# Redesigning a minibinder against a bacterial Aha1-like protein

The target was a bacterial Activator of Hsp90 ATPase homolog 1-like protein, or possibly one domain of it: MFHDFELKGVSKDGEALTLEFVIPWGQVWNPVVLEYQIIVELSGCRDLLCEFFVFKDYEANKSKPLALQETEKRITNDPQTLAKLGLEVQSYTYTTPDIYVLHCNSSKEIAGGELTFTVTDYQIFNDNGEPLTLGKLKQWASQWWDSIQEMWDEQKK

The starting design was a 63-residue minibinder with three helices: SRRRRKIRVLARMVLRRVRFRLFFGEGDREELERIERRIERWLDGKEDDPDILDAMMDWLHRN

In silico complex, binder last:
Amino acid sequence: MFHDFELKGVSKDGEALTLEFVIPWGQVWNPVVLEYQIIVELSGCRDLLCEFFVFKDYEANKSKPLALQETEKRITNDPQTLAKLGLEVQSYTYTTPDIYVLHCNSSKEIAGGELTFTVTDYQIFNDNGEPLTLGKLKQWASQWWDSIQEMWDEQKK
Amino acid sequence: SRRRRKIRVLARMVLRRVRFRLFFGEGDREELERIERRIERWLDGKEDDPDILDAMMDWLHRN
């Protein structure tokens, strides 16, 4: 799935929505390619909305415990703004056949948020424009976590 | 090294998961704050922590 993927690019043309993600383990898994990006093309996207939270007075308060930091809610549907929020997917909710909500964190002054869109169909591509399946993405994630498990097992010896 | 780079990538991923839970009030706050600071200090290069991988993997298996 998209767990731990960072949203780096957004474009929308009518009901066509394109999301560009960066995979955090791609640089470690493939040392020749330092950045590993996937492209998700979505169709039937009428209701793009992001609700996100910004820490108040972040620079003055950033050393305080997180529970003591105040936030304010902001809303955007602008692709250029979305691409700059540094959203990283932590989970998703699928509430009807067509509605997805991506639950995201972020960094620095942006605490995180929820990206909501409708979708009737989607297609995934690698950074060379070649189609990918969800099964292939799951295989890449499994290879990463297996590699981590092997490293941990070797340390315990 | 490749091993150290893997651990750094994992540390950033775990740190973000911990912060997500802290912000949304999910889980044991004191435990989350302890592992958050431990990972932060290791990532900042302030401390040598030979058990950091153990700590992160133990947390991931519980959460």

The site on the target had a helical part, including Trp144, Trp145, Ile148, Met151 and Trp152, and a part built from strands, including Asp4, Phe53, Glu88, Gln90 and Asn105. The binder's first helix reached across both, while its third helix lay against the helical part. Every structure and outcome here came from prediction, and none was measured.

1. The first candidate had tyrosine in place of the binder's Arg3. Predicted binding was essentially unchanged, and the starting design was kept. Near the beginning of the first helix, arginine had rested on the target's Met151 and hydrogen-bonded to Gln155. Tyrosine stayed on Met151 but touched and bonded to Glu154 instead, while the binder's Asp54 lost its own bond to Gln155. Both side chains combine a nonpolar surface with a polar tip, which may explain the even trade.

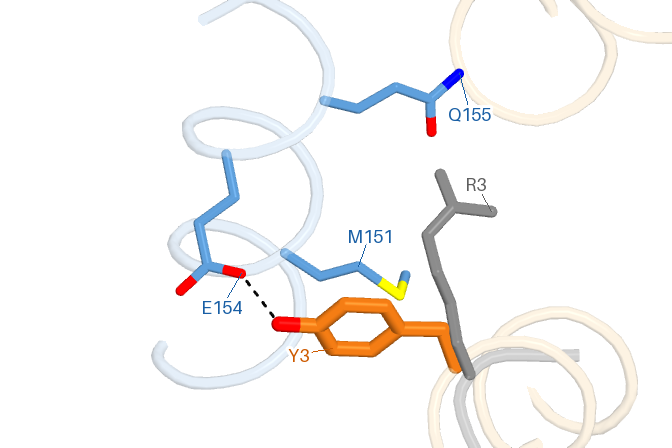
Tyrosine in place of Arg3 near target Met151, Glu154 and Gln155, with the old side chain in gray, the new one in orange and the target's residues in blue. Throughout, dashed lines are the polar contacts of just the one model drawn; the text counts only contacts that most of the models share.

2. With tryptophan in place of the binder's Leu10, predicted affinity decreased sharply. Leucine, on the first helix, had nestled against the target's Trp145 and Ile148. Tryptophan kept both and also reached Trp144, but other parts of the helix lost their hold: the binder's Lys6, Met13 and Phe20 parted from the target's Val28, Trp25 and His103, respectively. The large ring probably wedged the helix out of position.

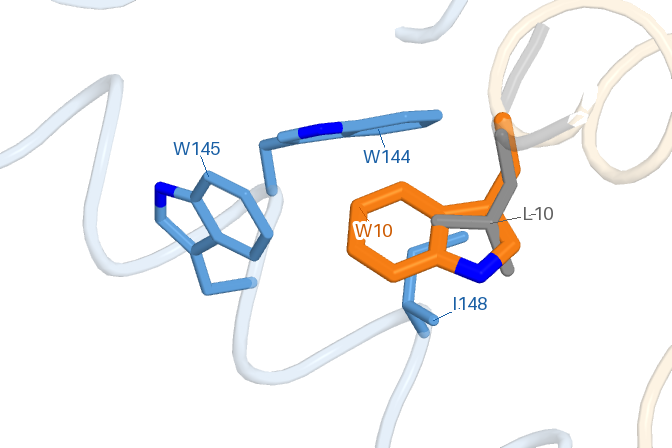
Tryptophan in place of Leu10, with target Trp144, Trp145 and Ile148.

3. Tyrosine in place of the binder's Asp58 left the modelled interface about as good as before, and the change was not kept. This aspartate on the third helix had only grazed the target's Trp152, and tyrosine found no lasting partner. An aromatic ring presumably had little to offer at the edge of the site.

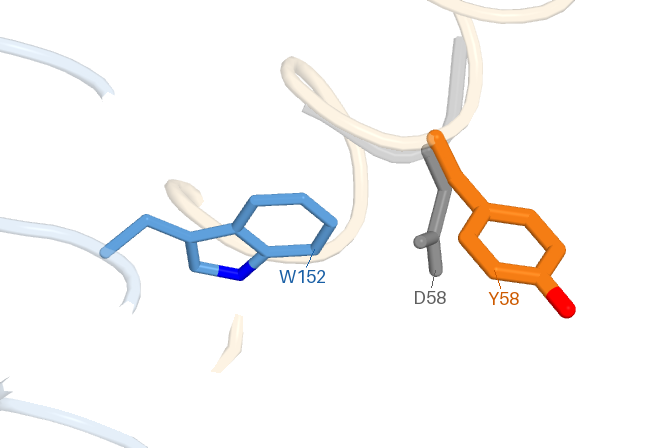
Tyrosine in place of Asp58, with target Trp152.

4. Next came phenylalanine in place of the binder's Leu10, and predicted binding was reduced. Like tryptophan, it added the target's Trp144 to leucine's contacts with Trp145 and Ile148. This time the binder's Leu60 came away from Trp145. The smaller ring cost less than tryptophan had, which suggested that space here was limited and that leucine already filled it well.

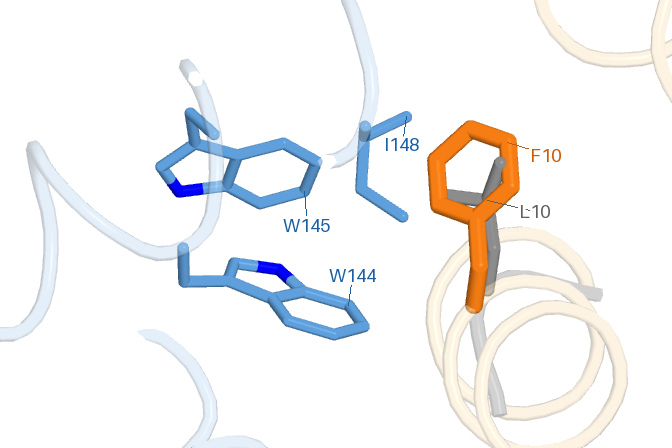
Phenylalanine in place of Leu10, with target Trp144, Trp145 and Ile148.

5. This candidate put valine in place of both Arg17 and Leu60 of the binder. The modelled interaction got weaker. Arg17, on the first helix, had formed a salt bridge with the target's Asp4 and a hydrogen bond with His3, whereas valine only brushed Gln90 and Asn105. On the third helix, shortening Leu60 removed its contact with the target's Trp145. A new bond from the binder's His61 to the target's Gln149 did not make up the difference, and either change, or both, could have been responsible.

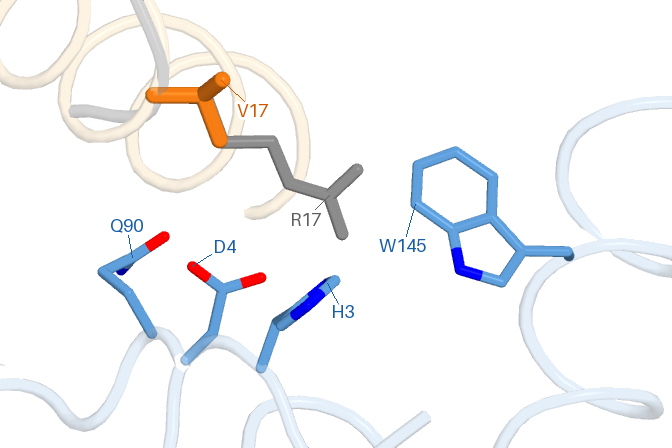
Valine in place of Arg17, with target His3, Asp4, Gln90 and Trp145.

6. Leucine in place of the binder's Asp54 lowered predicted affinity. From the third helix, aspartate had hydrogen-bonded to the target's Trp152 and Gln155. Leucine could lean on Trp152 but had no polar atoms in its side chain to replace those bonds, although the backbone of the binder's Pro50 picked up one to Gln155. Tryptophan's ring carries an NH donor, and an acceptor seemed to suit it better here than more nonpolar surface.

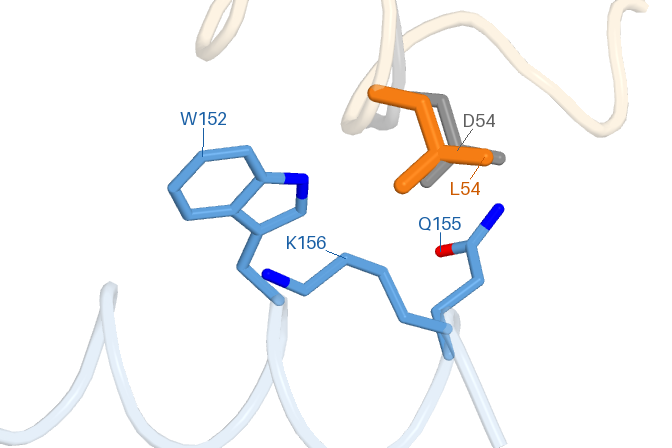
Leucine in place of Asp54, with target Trp152, Gln155 and Lys156.

7. When the binder had glutamine in place of Val9, the modelled interface deteriorated. Valine, on the first helix, had sat against the target's Val28 and Trp144. Glutamine still touched Trp144 and made hydrogen bonds to it and to the backbone of Pro24, but contact with the target's Val28 was lost, both from this position and from the binder's Lys6. Burying an amide means stripping away its water, and the new bonds probably failed to repay that cost and the lost packing.

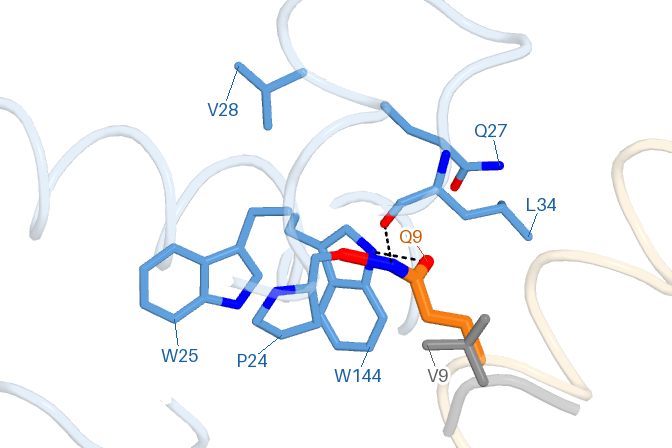
Glutamine in place of Val9, with target residues including Pro24, Val28 and Trp144.

8. Predicted affinity was lower with alanine in place of the binder's Phe20. Late in the first helix, the phenyl ring had spread over the target's Gln90, His103, Cys104 and Asn105. Alanine's methyl group scarcely reached Asn105. Even polar residues on strands can present a flat surface for a ring to lie on, and this change apparently left that surface uncovered.

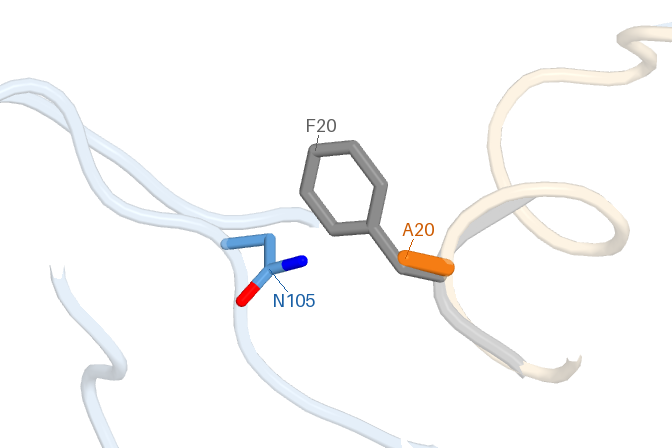
Alanine in place of Phe20 near target Asn105, with the old binder superimposed on the new pose.

9. The following candidate had leucine in place of the binder's Phe20, and predicted binding was reduced. Of the ring's partners on the target, leucine retained only Gln90, and the binder's Leu60 also slipped off the target's Trp145. Taken with alanine, this suggested that being nonpolar was not enough at position 20, and that the breadth of the ring mattered.

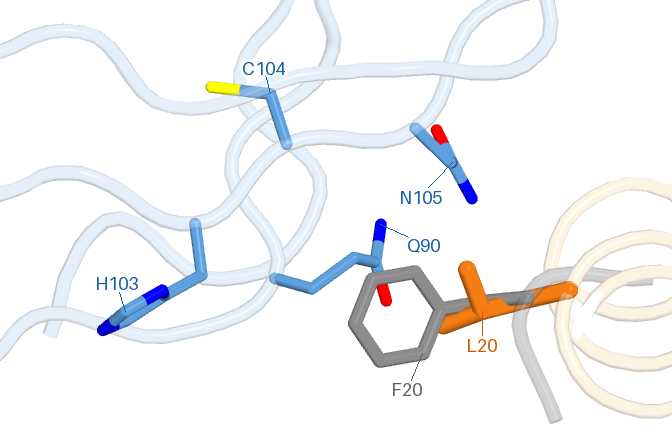
Leucine in place of Phe20, with target Gln90, His103, Cys104 and Asn105.

10. With isoleucine in place of the binder's Met13, predicted affinity increased, and this candidate became the best design so far. In the middle of the first helix, methionine had lain among the target's Asp4, Pro24, Trp25, Trp144 and Trp145. Isoleucine kept all but Trp25, so added contacts did not explain the gain. One possibility is that a compact, branched side chain gives up less freedom than flexible methionine when it settles into this largely nonpolar hollow.

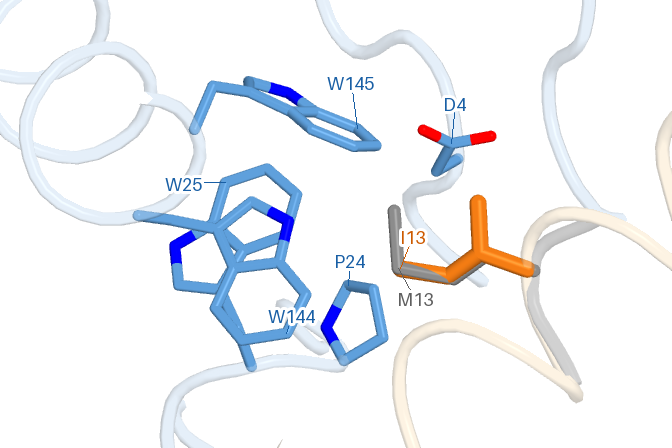
Isoleucine in place of Met13, with target Asp4, Pro24, Trp25, Trp144 and Trp145.

11. Building on the Ile13 design, this candidate had tryptophan in place of the binder's Phe23 and proline in place of its Met57. The modelled interaction got much weaker. At the end of the first helix, tryptophan kept phenylalanine's contacts with the target's Phe53 and Ala111 but lost Thr71. Proline gave up methionine's packing against the target's Ile148 and Trp152, and the binder's Asp54 lost its bond to Trp152. New contacts from the binder's Lys6 and His61 to the target's Trp144 and Trp145, respectively, did not compensate. Proline lacks a backbone NH and may have distorted the third helix, but neither change was tested alone.

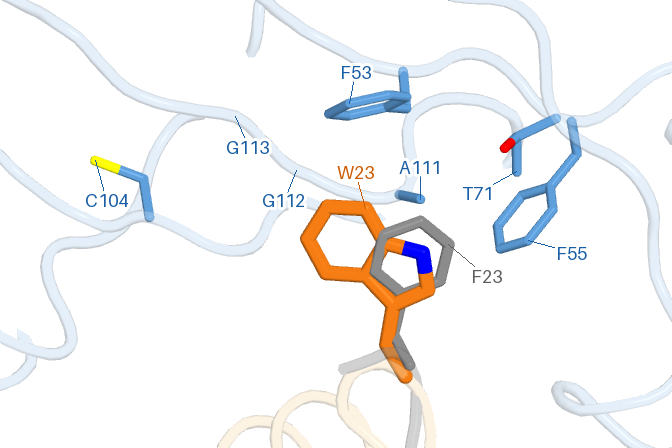
Tryptophan in place of Phe23, with target residues including Phe53, Thr71 and Ala111.

12. Threonine in place of the binder's Arg29 made no real difference to predicted binding and was not carried forward. In the best design so far, this arginine on the second helix had only skimmed the target's Ala67. Threonine made no consistent contact, while the binder's Ile13 picked up the target's Trp25. Position 29 seemed to contribute little.

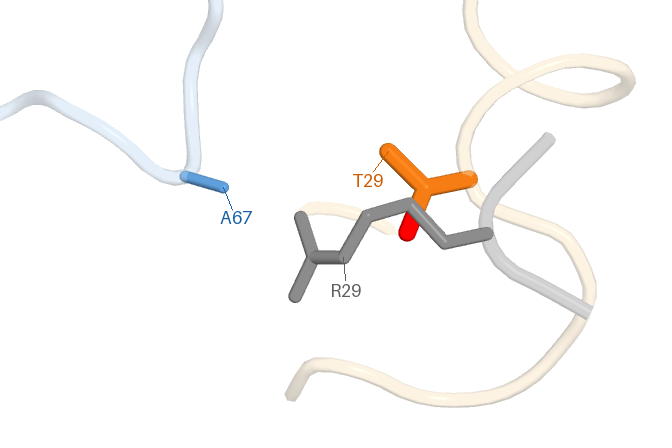
Threonine in place of Arg29, with target Ala67.

13. The next change was arginine in place of the binder's Leu10, and predicted affinity was far lower. Leucine had fitted against the target's Trp145 and Ile148, but with arginine the binder could not be placed reliably, so there were no new contacts to interpret. A long, charged side chain was probably a poor match for such a confined, nonpolar spot.

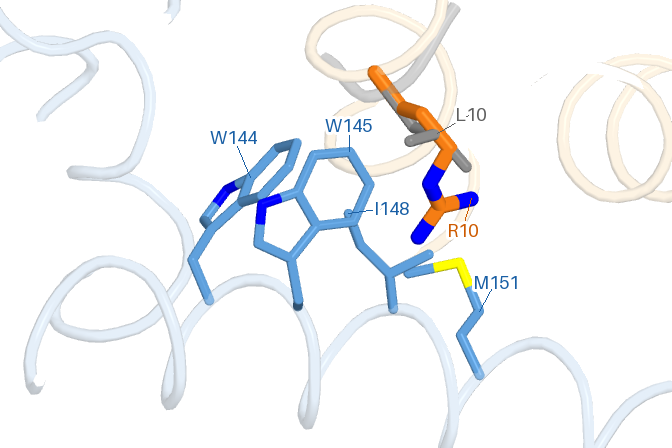
Arginine in place of Leu10, with target Trp144, Trp145, Ile148 and Met151.

14. With phenylalanine in place of the binder's Arg16, predicted binding was about the same, so arginine stayed. From the first helix, it had formed a salt bridge with the target's Glu88 and a backbone hydrogen bond with Asn105. Phenylalanine kept the backbone bond and lay against Glu88, Asn105 and Ser106. Meanwhile the binder's Arg12 formed salt bridges with the target's Glu6 and Glu88, and its Val9 reached the target's Pro24. The neighboring arginine may have covered for the missing charge.

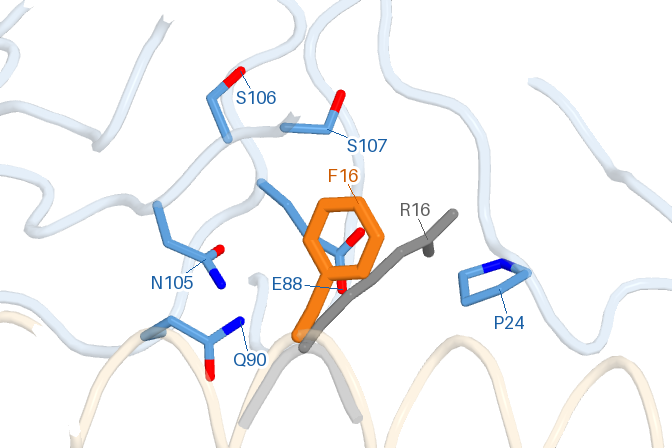
Phenylalanine in place of Arg16, with target residues including Glu88, Asn105 and Ser106.

15. Lysine in place of the binder's Glu33 reduced predicted binding. On the second helix, glutamate had been in faint contact with the target's Pro65, and lysine was just as loosely associated with Leu66. Farther off, the binder's Val9 lost a contact with the target's Trp25. These small shifts did not clearly explain the result, though reversing a charge might have unsettled the already arginine-rich binder.

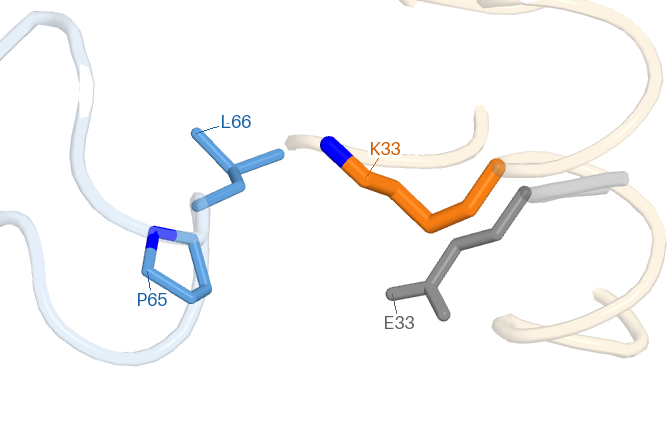
Lysine in place of Glu33, with target Pro65 and Leu66.

16. This candidate combined serine in place of the binder's Arg16 with alanine in place of its Pro50. The modelled interface improved, and both changes joined Ile13 in the best design so far. Serine gave up the salt bridge but hydrogen-bonded to the target's Glu88, Gln90 and Asn105, keeping the backbone bond to Asn105. At the start of the third helix, proline had hardly met the target's Gln155, whereas alanine rested on it and made a backbone hydrogen bond. The binder's His61 also bonded to the target's Gln149. Small side chains may have allowed a closer fit, but the gain could not be assigned to either change alone.

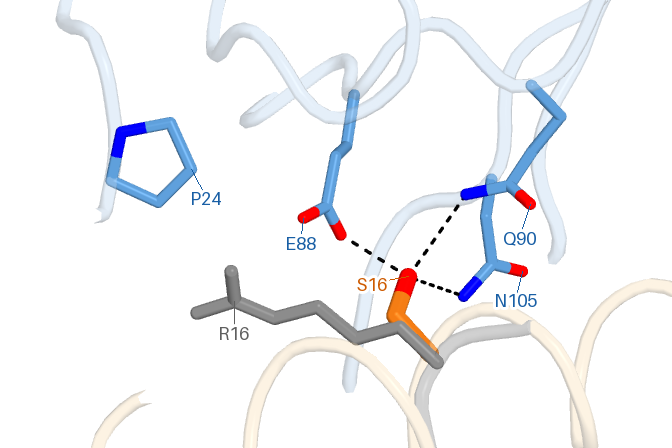
Serine in place of Arg16, with target Pro24, Glu88, Gln90 and Asn105.

17. Phenylalanine in place of the binder's Leu53 left predicted affinity roughly where it was, and leucine was retained. On the third helix, leucine had touched the target's Met151 and Trp152, and the ring extended this to Ile148. However, the binder's Ile7, Leu10 and Ala50 lost contact with the target's Met151, Ile148 and Gln155, respectively. The larger residue seemed to take over surface that its neighbors had already covered.

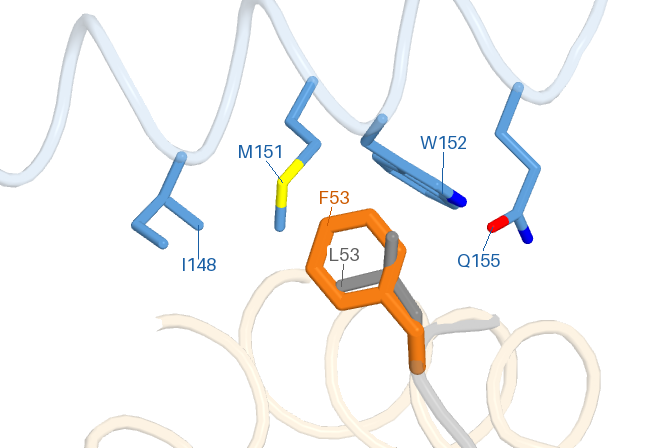
Phenylalanine in place of Leu53, with target Ile148, Met151, Trp152 and Gln155.

18. With isoleucine in place of the binder's Leu22, the modelled interaction was no stronger or weaker to speak of, and the change was not adopted. Near the end of the first helix, leucine had just grazed the target's Leu66, while isoleucine settled against Leu66 and Ala67. The binder's Arg17, Arg19 and Arg29 also gained packing with the target's His3, Leu66 and Ala67, respectively. These contacts at the rim were apparently worth little.

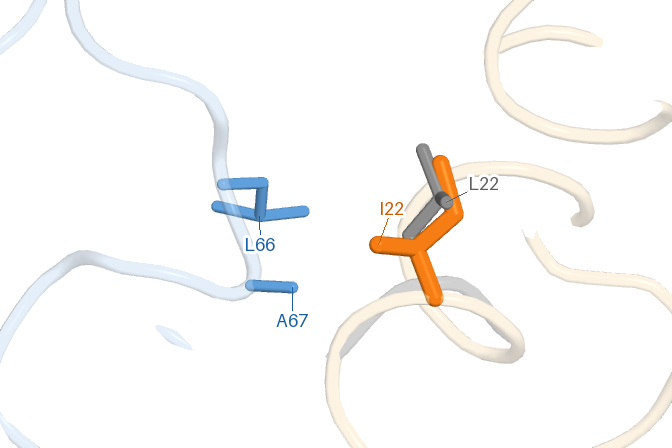
Isoleucine in place of Leu22, with target Leu66 and Ala67.

The best design overall was candidate 16, carrying Ile13, Ser16 and Ala50. Its predicted binding was much improved over the start, and its interface was modelled with confidence.

Its sequence was: SRRRRKIRVLARIVLSRVRFRLFFGEGDREELERIERRIERWLDGKEDDADILDAMMDWLHRN

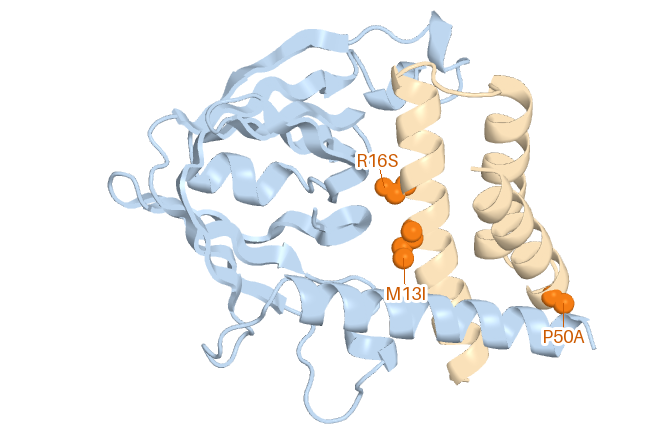
The whole final complex, with the target in pale blue, the binder in pale orange and the side chains that differ from the start as orange spheres.

Against this target, the predictions favored modestly sized nonpolar side chains on the binder's first helix: Val9, Leu10 and Ile13, facing the patch around the target's Trp144, Trp145 and Ile148. Farther along, they favored the broad ring of the binder's Phe20 over the target's strands. On the third helix they favored a hydrogen-bond acceptor, the binder's Asp54, facing the target's Trp152 and Gln155. The binder's small Ser16 and Ala50 were favored as a pair. Its Arg17, Phe23, Met57 and Leu60 also looked worth keeping, though each was changed only alongside another residue.

The changes to avoid, by these predictions, were rings or a positive charge at binder position 10, glutamine at 9, smaller aliphatic residues at 20, a nonpolar residue at 54, lysine at 33 and probably proline within the third helix. Binder positions 3, 22, 29, 53 and 58 tolerated the changes tried without benefiting. Throughout, a side chain that fitted without displacing its neighbors tended to fare better in the models than one that simply touched more of the target.